Engineer: The target is a DUF1508 domain-containing protein from Micromonosporaceae.

Target sequence: MEQRKHWWNGKWGRAARKDVYLRVSGDQWYVEQRAGGAEGVSHFFEYSSEEDALNTVRMLLAAPGDWRELSVRPPSR

Starting nanobody, numbered sequentially along the chain: QLQLVESGGGLVQAGGSMRLSCAASRNIINYIMGWHRQAPGKQRELVAKIDRDGTAYADSVKGRFTISRDNTKNTVYLQMNSLKVEDTAVYYCAALNIRRGLIYWGQGTQVTVSS

Structure prediction before any mutation:
């Protein structure tokens, strides 16, 4: 599974931090919303197209916060 | 399964007003509800959302559009004032349940703003 995008709401701590991830594996697209950072709780959405996944991302990013895109490490050669 | 049905779209003159409705087949209190729009040749964009924590709007519609809900009728509204030709699009209602990992869409309603 390849991570394509990562967004963070600019907040810290288990109560406030939200992260959203866009991932792909074959033809399937995945959105993960994580509440509470590395030890937080995740919820997953699965789609057969990038467009549908991105529509979900846009709705998740409407939550409060100073959302910013974080760097994603390039795939290994 | 949640079903969403939009209504209220149509043709309106620039500067006019229109109200869209989104009727849900069951209780919506625990959903994040949103209005999205898609103009021809463009990506779908979030216009407004409402949940327990409040509302949010796209910058292009702030001050002109108002999202609201009536939980007793399982209905979400979009009041659109001071309409511009650039507001022309198909408007979609969406309901997001984060815990279940599910999003539901209506079929869309056309809004056409003529100059």
């Amino acid at each position: 599974m390849e991570q394509r995008k990562h967004w963070w709401n600019g907040k810290w701590g288990r109560a406030a931090r939200k992260d959203v991830y866009l991932r792909v594996s074959g033809d399937q697209w995945y959105v993960e919303q994580r509440a509470g950072g590395a030890e937080g709780v995740s919820h997953f959405f699965e789609y057969s197209s990038e467009e549908d996944a991105l529509n979900t991302v846009r709705m998740l990013l409407a939550a409060p916060g100073d959302w910013r895109e974080l760097s994603v490490r390039p795939p290994s050669r | 399964q949640l079903q969403l049905v939009e209504s209220g779209g149509g043709l309106v003159q620039a500067g006019g007003s229109m109200r869209l409705s989104c009727a849900a087949s069951r209780n919506i209190i625990n959903y994040i509800m949103g209005w999205h729009r898609q103009a021809p040749g463009k990506q779908r964009e979030l216009v407004a959302k409402i949940d327990r924590d409040g509302t949010a709007y796209a910058d292009s519609v702030k001050g002109r559009f108002t999202i609201s809900r009536d939980n007793t009728k399982n209905t979400v509204y979009l009041q659109m004032n001071s309409l511009k030709v650039e507001d022309t699009a198909v408007y979609y209602c969406a309901a997001l349940n984060i815990r279940r990992g599910l999003i539901y869409w209506g079929q869309g309603t056309q809004v056409t703003v003529s100059s």

Analyst: Every structure and binding outcome here is predicted from a modelled interface, and none is measured.

Engineer: Does R100L in the nanobody improve binding, or is it a liability?

Analyst: Neither; it's predicted to be neutral. This CDR3 position makes no lasting contact with the target as arginine or leucine. The starting design remains the current lead.

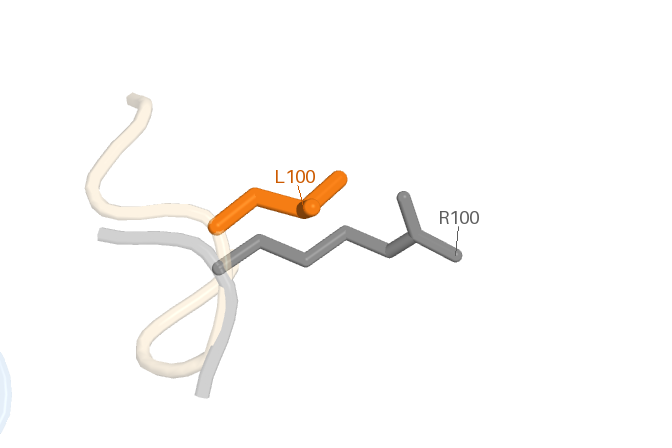
R100L, with the old side chain gray and the new one orange; target residues, blue in close-ups, are too distant to appear. Here and below, any dashes link polar atoms that lie close in one sampled model; only those that persist from model to model count as bonds in the text.

Engineer: Evaluate I32L: better binder, worse binder, or equivalent?

Analyst: A worse binder by prediction, so it is dropped. I32 in CDR1 rests against the target's helical M59, and with leucine the complex has no reliable pose. Both side chains are hydrophobic and equal in size, so the position of the branch may matter.

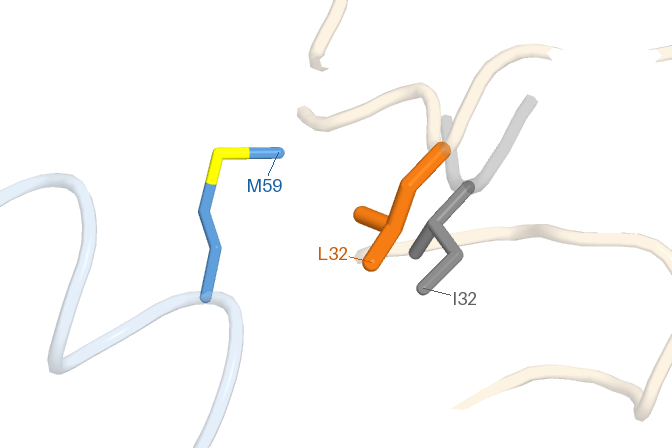
I32L beside target M59.

Engineer: If the I103D variant were made, would it lose grip on the target?

Analyst: No, its grip is expected to tighten, and it becomes the current lead. In CDR3, I103 lies against target Y47 and M59, while aspartate keeps only Y47. The binder's L96 gains target T56, but its Q43 loses a hydrogen bond to target R58 and its L46 leaves target A62. These contacts don't readily explain the gain.

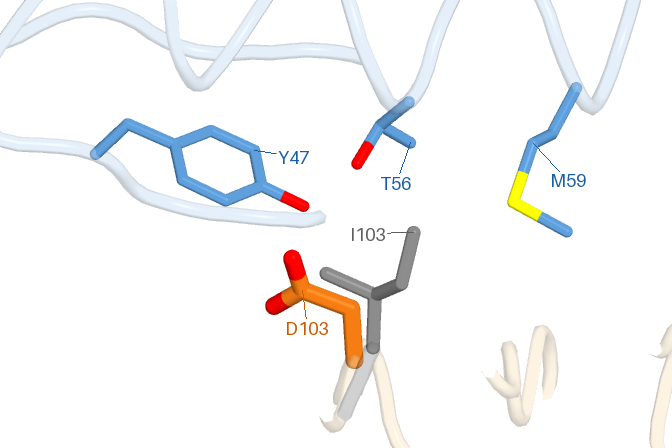
I103D with target Y47, T56 and M59.

Engineer: Explain briefly how R100L changes binding now that D103 is in place.

Analyst: It sharply erodes predicted binding and is discarded. R100 still has no stable partner on the target, yet the variant cannot be placed with confidence. The contacts offer no reason, but the contrast with the first step shows that a mutation's outcome can depend on its background.

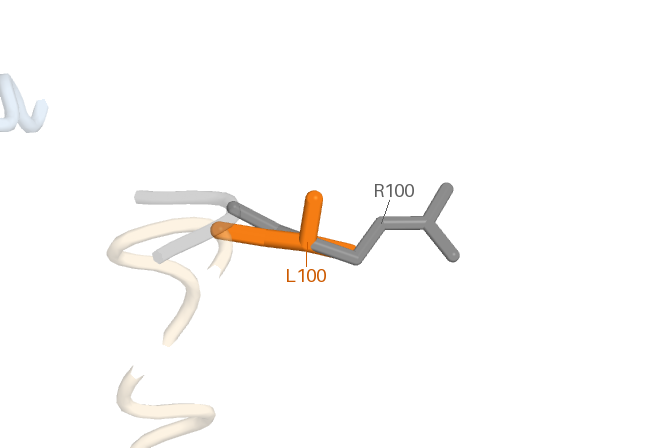
R100L overlaid on the earlier design's pose, with no target residue near enough to draw.

Engineer: Would the D103T variant outcompete the current lead?

Analyst: No, it is predicted to lose, so D103 stays. Threonine replaces aspartate's packing against target Y47 with hydrogen bonds to Y47 and T56. The binder's R44 picks up target N55, while its L96 loses target T56. New hydrogen bonds need not pay off, perhaps because their partners must first give up water.

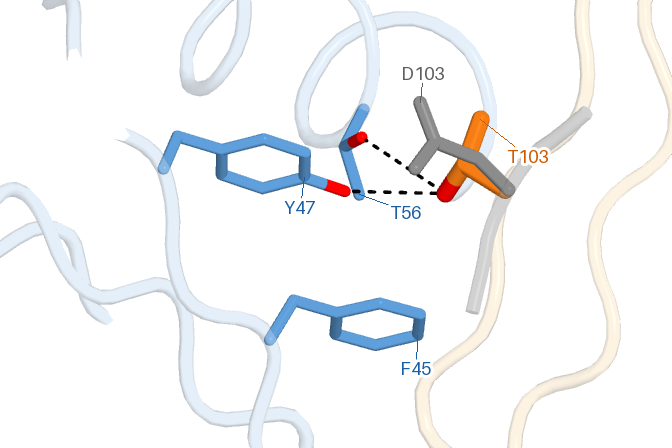
D103T with target F45, Y47 and T56.

Engineer: Does R52D+N97S make this a better binder?

Analyst: Yes, in the predictions it does, and both mutations join I103D in the current lead. Position 52 in CDR2 has no persistent contact before or after, and position 97 in CDR3 only grazes target F45 either way. The binder's R99 stops packing against target H43. The contacts leave the gain unexplained, and neither mutation can be credited alone.

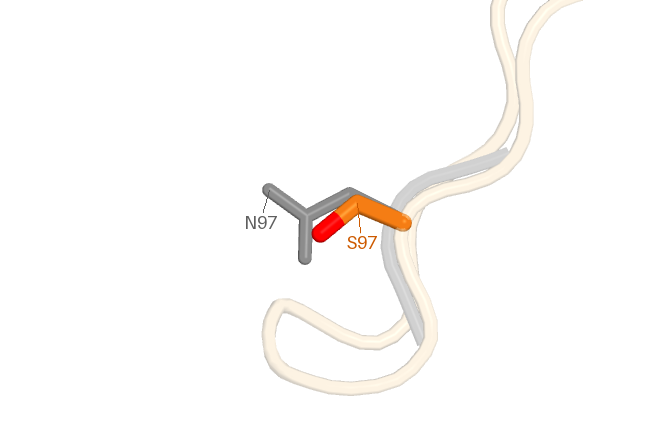
N97S, with no target residue near enough to draw.

Engineer: Does I32F+G34A improve binding, or is it a liability?

Analyst: It's a large predicted liability and is not kept. Both CDR1 positions face target M59, with I32 pressed against it and G34 just brushing it. Enlarging both leaves no dependable pose. Crowding around the methionine is plausible, though either mutation could be responsible.

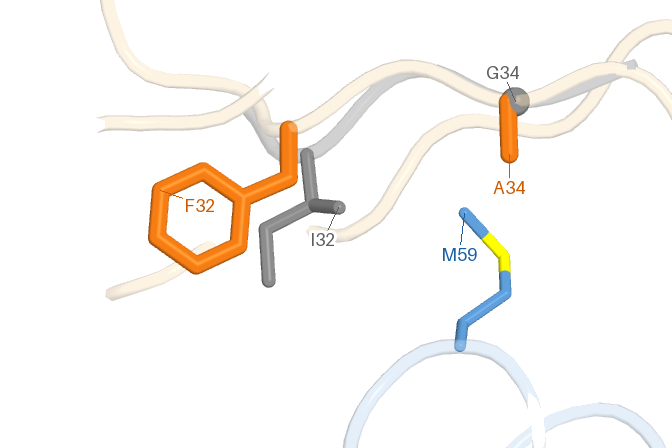
I32F+G34A overlaid on the earlier design's pose, beside target M59.

Engineer: How does R99L+D103Q rate: better, worse, or equivalent?

Analyst: Equivalent, as computed, so the current lead stands. Position 99 in CDR3 skims target H43 with either side chain. In the current lead, D103 both packs against and hydrogen-bonds to target Y47; glutamine instead bonds to the backbone and side chain of target T56, which the binder's L96 loses. One polar attachment may simply substitute for another.

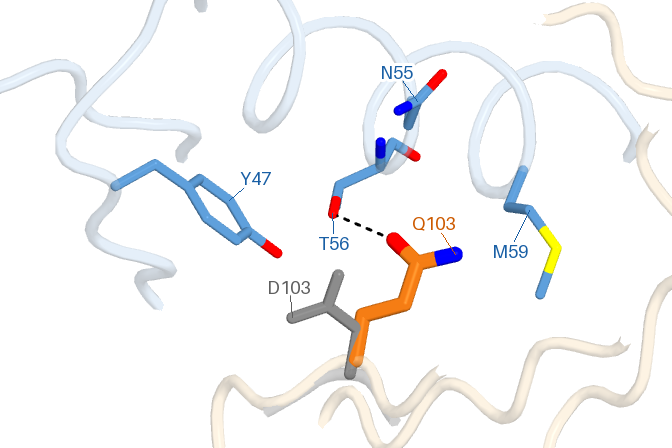
D103Q with target Y47, N55, T56 and M59.

Engineer: Would an L96G+S97R variant lose its grip?

Analyst: Yes, its modelled grip loosens greatly, and the pair is set aside. The binder's L96 nestles among target F45, T56, M59 and L60, whereas S97 hardly reaches F45. The variant has no convincing pose. Removing leucine from that largely hydrophobic patch is a likely cause, although this step cannot separate it from adding arginine.

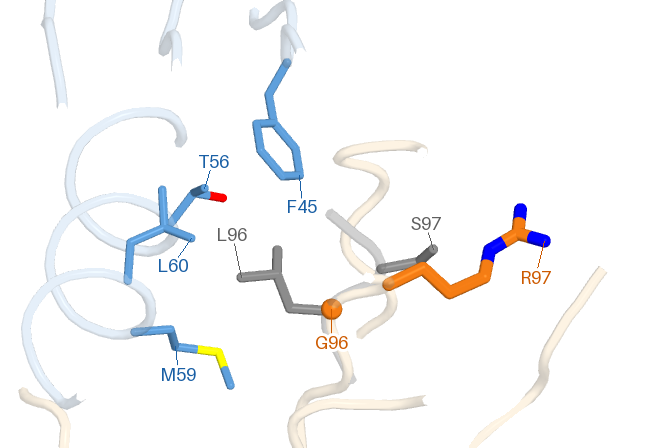
L96G+S97R overlaid on the earlier design's pose, with target F45, T56, M59 and L60.

Engineer: How does L102R+D103L change binding?

Analyst: It leaves predicted binding about as is, and neither mutation is carried forward. In CDR3, L102 lightly touches target F45, and arginine only brushes F45 and Y47. Like aspartate, L103 packs against target Y47 and hydrogen-bonds to it, here through its own backbone, and it also reaches target D52 and N55. The binder's W105 gains a hydrogen bond to target D52, while its I98 loses target Q33. The gains and losses may cancel.

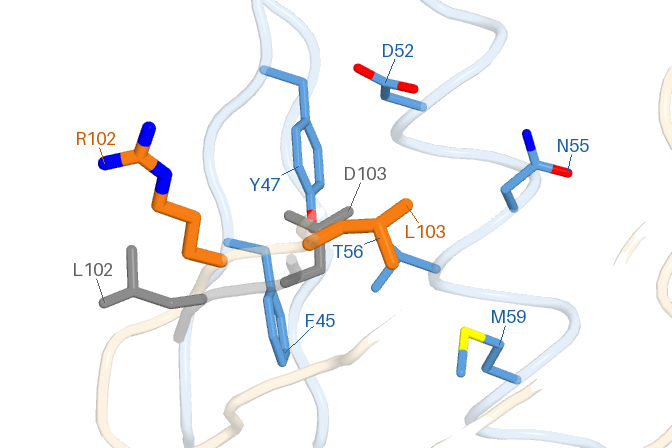
L102R+D103L with target F45, Y47, D52, N55, T56 and M59.

Engineer: Would A94G outcompete the current lead for the target?

Analyst: No, it is expected to lose by a wide margin, so alanine stays. A94, at the base of CDR3, sits against target M59, and glycine yields no trustworthy pose. Removing the methyl group could leave a gap or make the base of the loop too flexible.

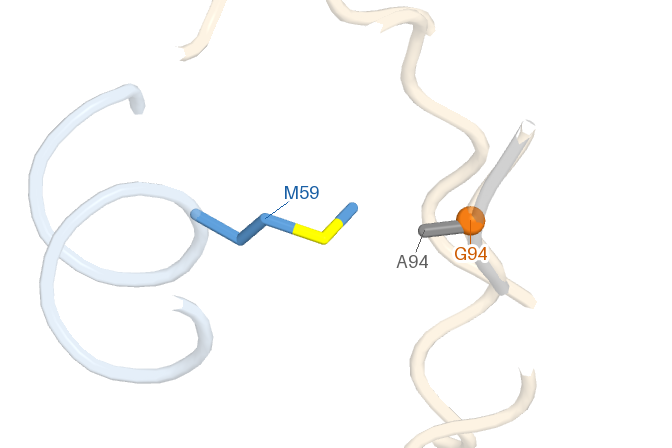
A94G overlaid on the earlier design's pose, beside target M59.

Engineer: Does D103M make the nanobody a better binder?

Analyst: Yes, it is predicted to, and it enters the current lead. Aspartate's hydrogen bond and packing with target Y47 give way to packing along the target's helix at N55, T56 and M59, while the binder's L96 loses T56. Methionine is nonpolar, unbranched and flexible, which may let it follow that surface closely.

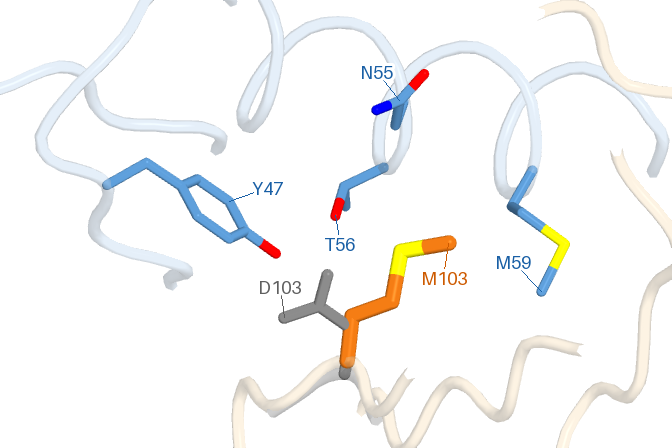
D103M with target Y47, N55, T56 and M59.

Engineer: Is G34D+L102F an improvement or a liability?

Analyst: A severe liability in the predictions, so both are dropped. The binder's G34 and L102 make only glancing contact with target M59 and F45, respectively, and the variant has no reliable placement. Aspartate may force bulk and charge into a tight nonpolar space, but the phenylalanine could also contribute.

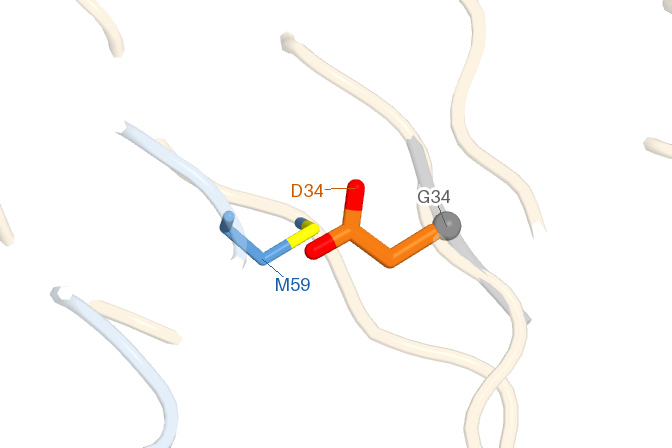
G34D overlaid on the earlier design's pose, beside target M59.

Engineer: Evaluate M103L: better, worse, or equivalent?

Analyst: A worse binder, as modelled, so M103 stays. Leucine lies against target Y47 and gives up methionine's contacts with N55, T56 and M59. Elsewhere, the binder's A94, L96 and I98 gain packing with target M59, T56 and F45, respectively, without making up the difference. The shorter, branched side chain may fit the helix less well.

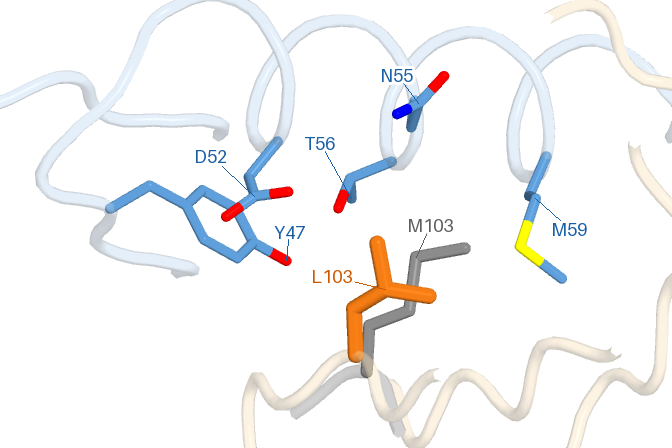
M103L with target Y47, D52, N55, T56 and M59.

Engineer: If M103F were made, would it lose grip on the target?

Analyst: Yes, its predicted grip is far looser, and it is discarded. Phenylalanine keeps target N55, T56 and M59 and adds Y47, while the binder's framework L46 loses target R58. Touching more residues does not ensure a better fit, and the rigid ring may nudge the surrounding interface out of place.

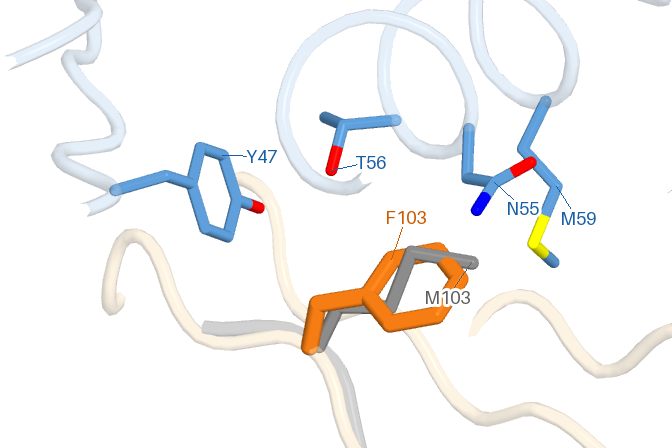
M103F with target Y47, N55, T56 and M59.

Engineer: Explain briefly what D53I+L96I does to binding.

Analyst: It strongly erodes computed binding, so the current lead is unchanged. Position 53 in CDR2 meets target P64 as either residue. At 96, isoleucine keeps target F45 and M59 but trades L60 for T56, and the binder's L46 loses target R58. Branching nearer the backbone may suit this patch poorly, though the loss of charge at 53 cannot be ruled out.

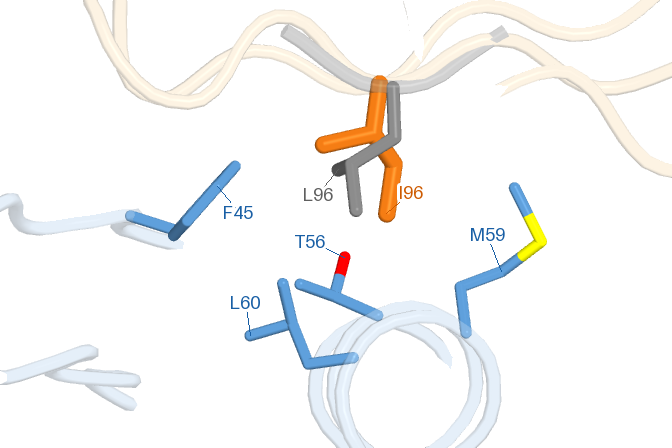
L96I with target F45, T56, M59 and L60.

Engineer: Would the L96S variant outcompete the current lead?

Analyst: No, it is predicted to fall far behind, and leucine is retained. L96 bridges target F45, M59 and L60, while serine gives no well-defined complex. This mutation isolates position 96, and suggests that a small polar side chain cannot cover those hydrophobic residues.

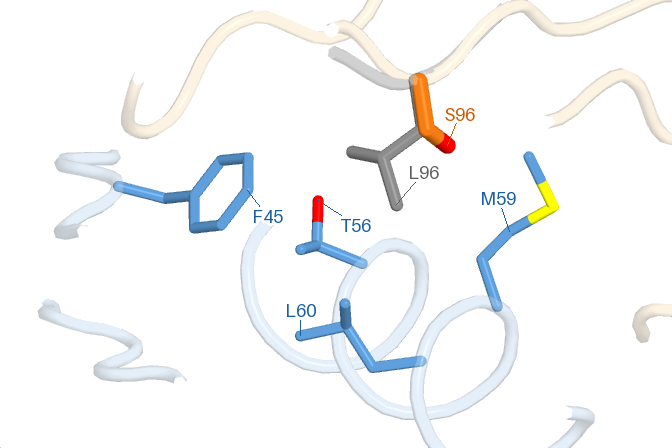
L96S overlaid on the earlier design's pose, with target F45, T56, M59 and L60.

Engineer: Does A56G make this a better binder?

Analyst: No, a worse one by prediction, so it is left out. A56 in CDR2 just reaches target A62, and glycine has no lasting contact. So faint a touch hardly explains the decline; extra backbone flexibility may play a part.

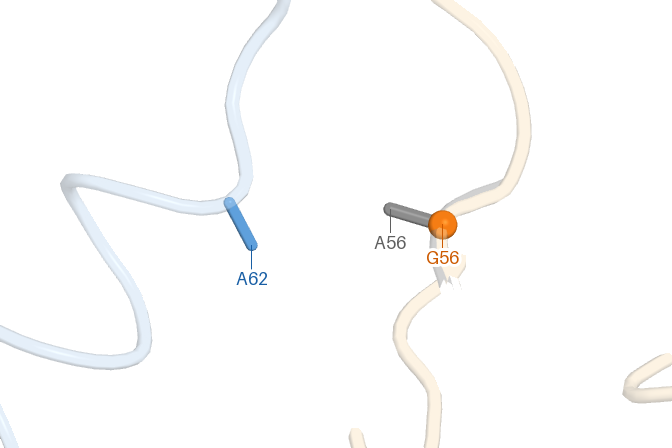
A56G beside target A62.

Engineer: Does G34N improve binding, or is it a liability?

Analyst: It's a major predicted liability, and glycine stays. The binder's G34 grazes target M59, and with asparagine no credible pose emerges. Alanine and aspartate here came with other mutations, but asparagine acts alone. All three results fit a space too tight for a side chain.

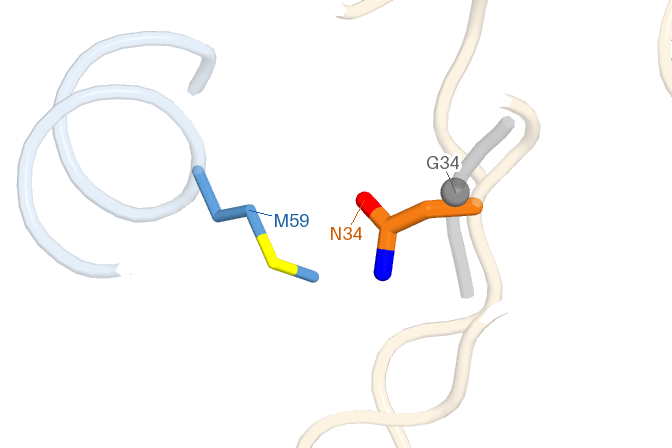
G34N beside target M59.

Engineer: Which design comes out best overall?

Analyst: The one carrying R52D+N97S+I103M, with position 103 reached by way of aspartate. It is predicted to bind far better than the start, and its interface is modelled with confidence.

Final sequence: QLQLVESGGGLVQAGGSMRLSCAASRNIINYIMGWHRQAPGKQRELVAKIDDDGTAYADSVKGRFTISRDNTKNTVYLQMNSLKVEDTAVYYCAALSIRRGLMYWGQGTQVTVSS

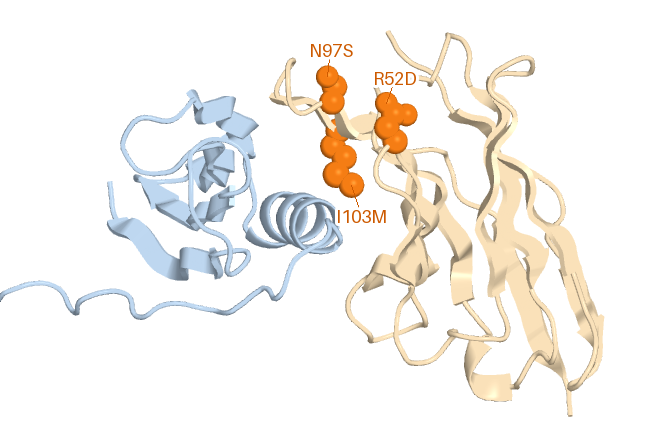
The whole final complex, with the target pale blue, the binder pale orange and the side chains that differ from the start as orange spheres.

Engineer: What does this target want from a binder?

Analyst: The predictions favor closely fitted nonpolar side chains around the target's helical M59, which is contacted by the binder's I32, H36, L46, L96 and M103. Leucine at 96 also covers target F45 and L60. Flexible methionine, the best residue tried at 103, also lies along target N55 and T56. Around that core, binder I98 meets target Q33, H43 and L60, while binder W105, L46, K49 and D53 meet target N55, R58, A62 and P64, respectively.

In the binder, the predictions also favor keeping isoleucine at 32, glycine at 34 and alanine at 56 and 94, along with R52D+N97S as a pair. They argue against small or polar residues at 96, added bulk at 34, and phenylalanine or the branched residues tried at 103. Shape appears to matter more here than extra hydrogen bonds or a wider spread of contacts.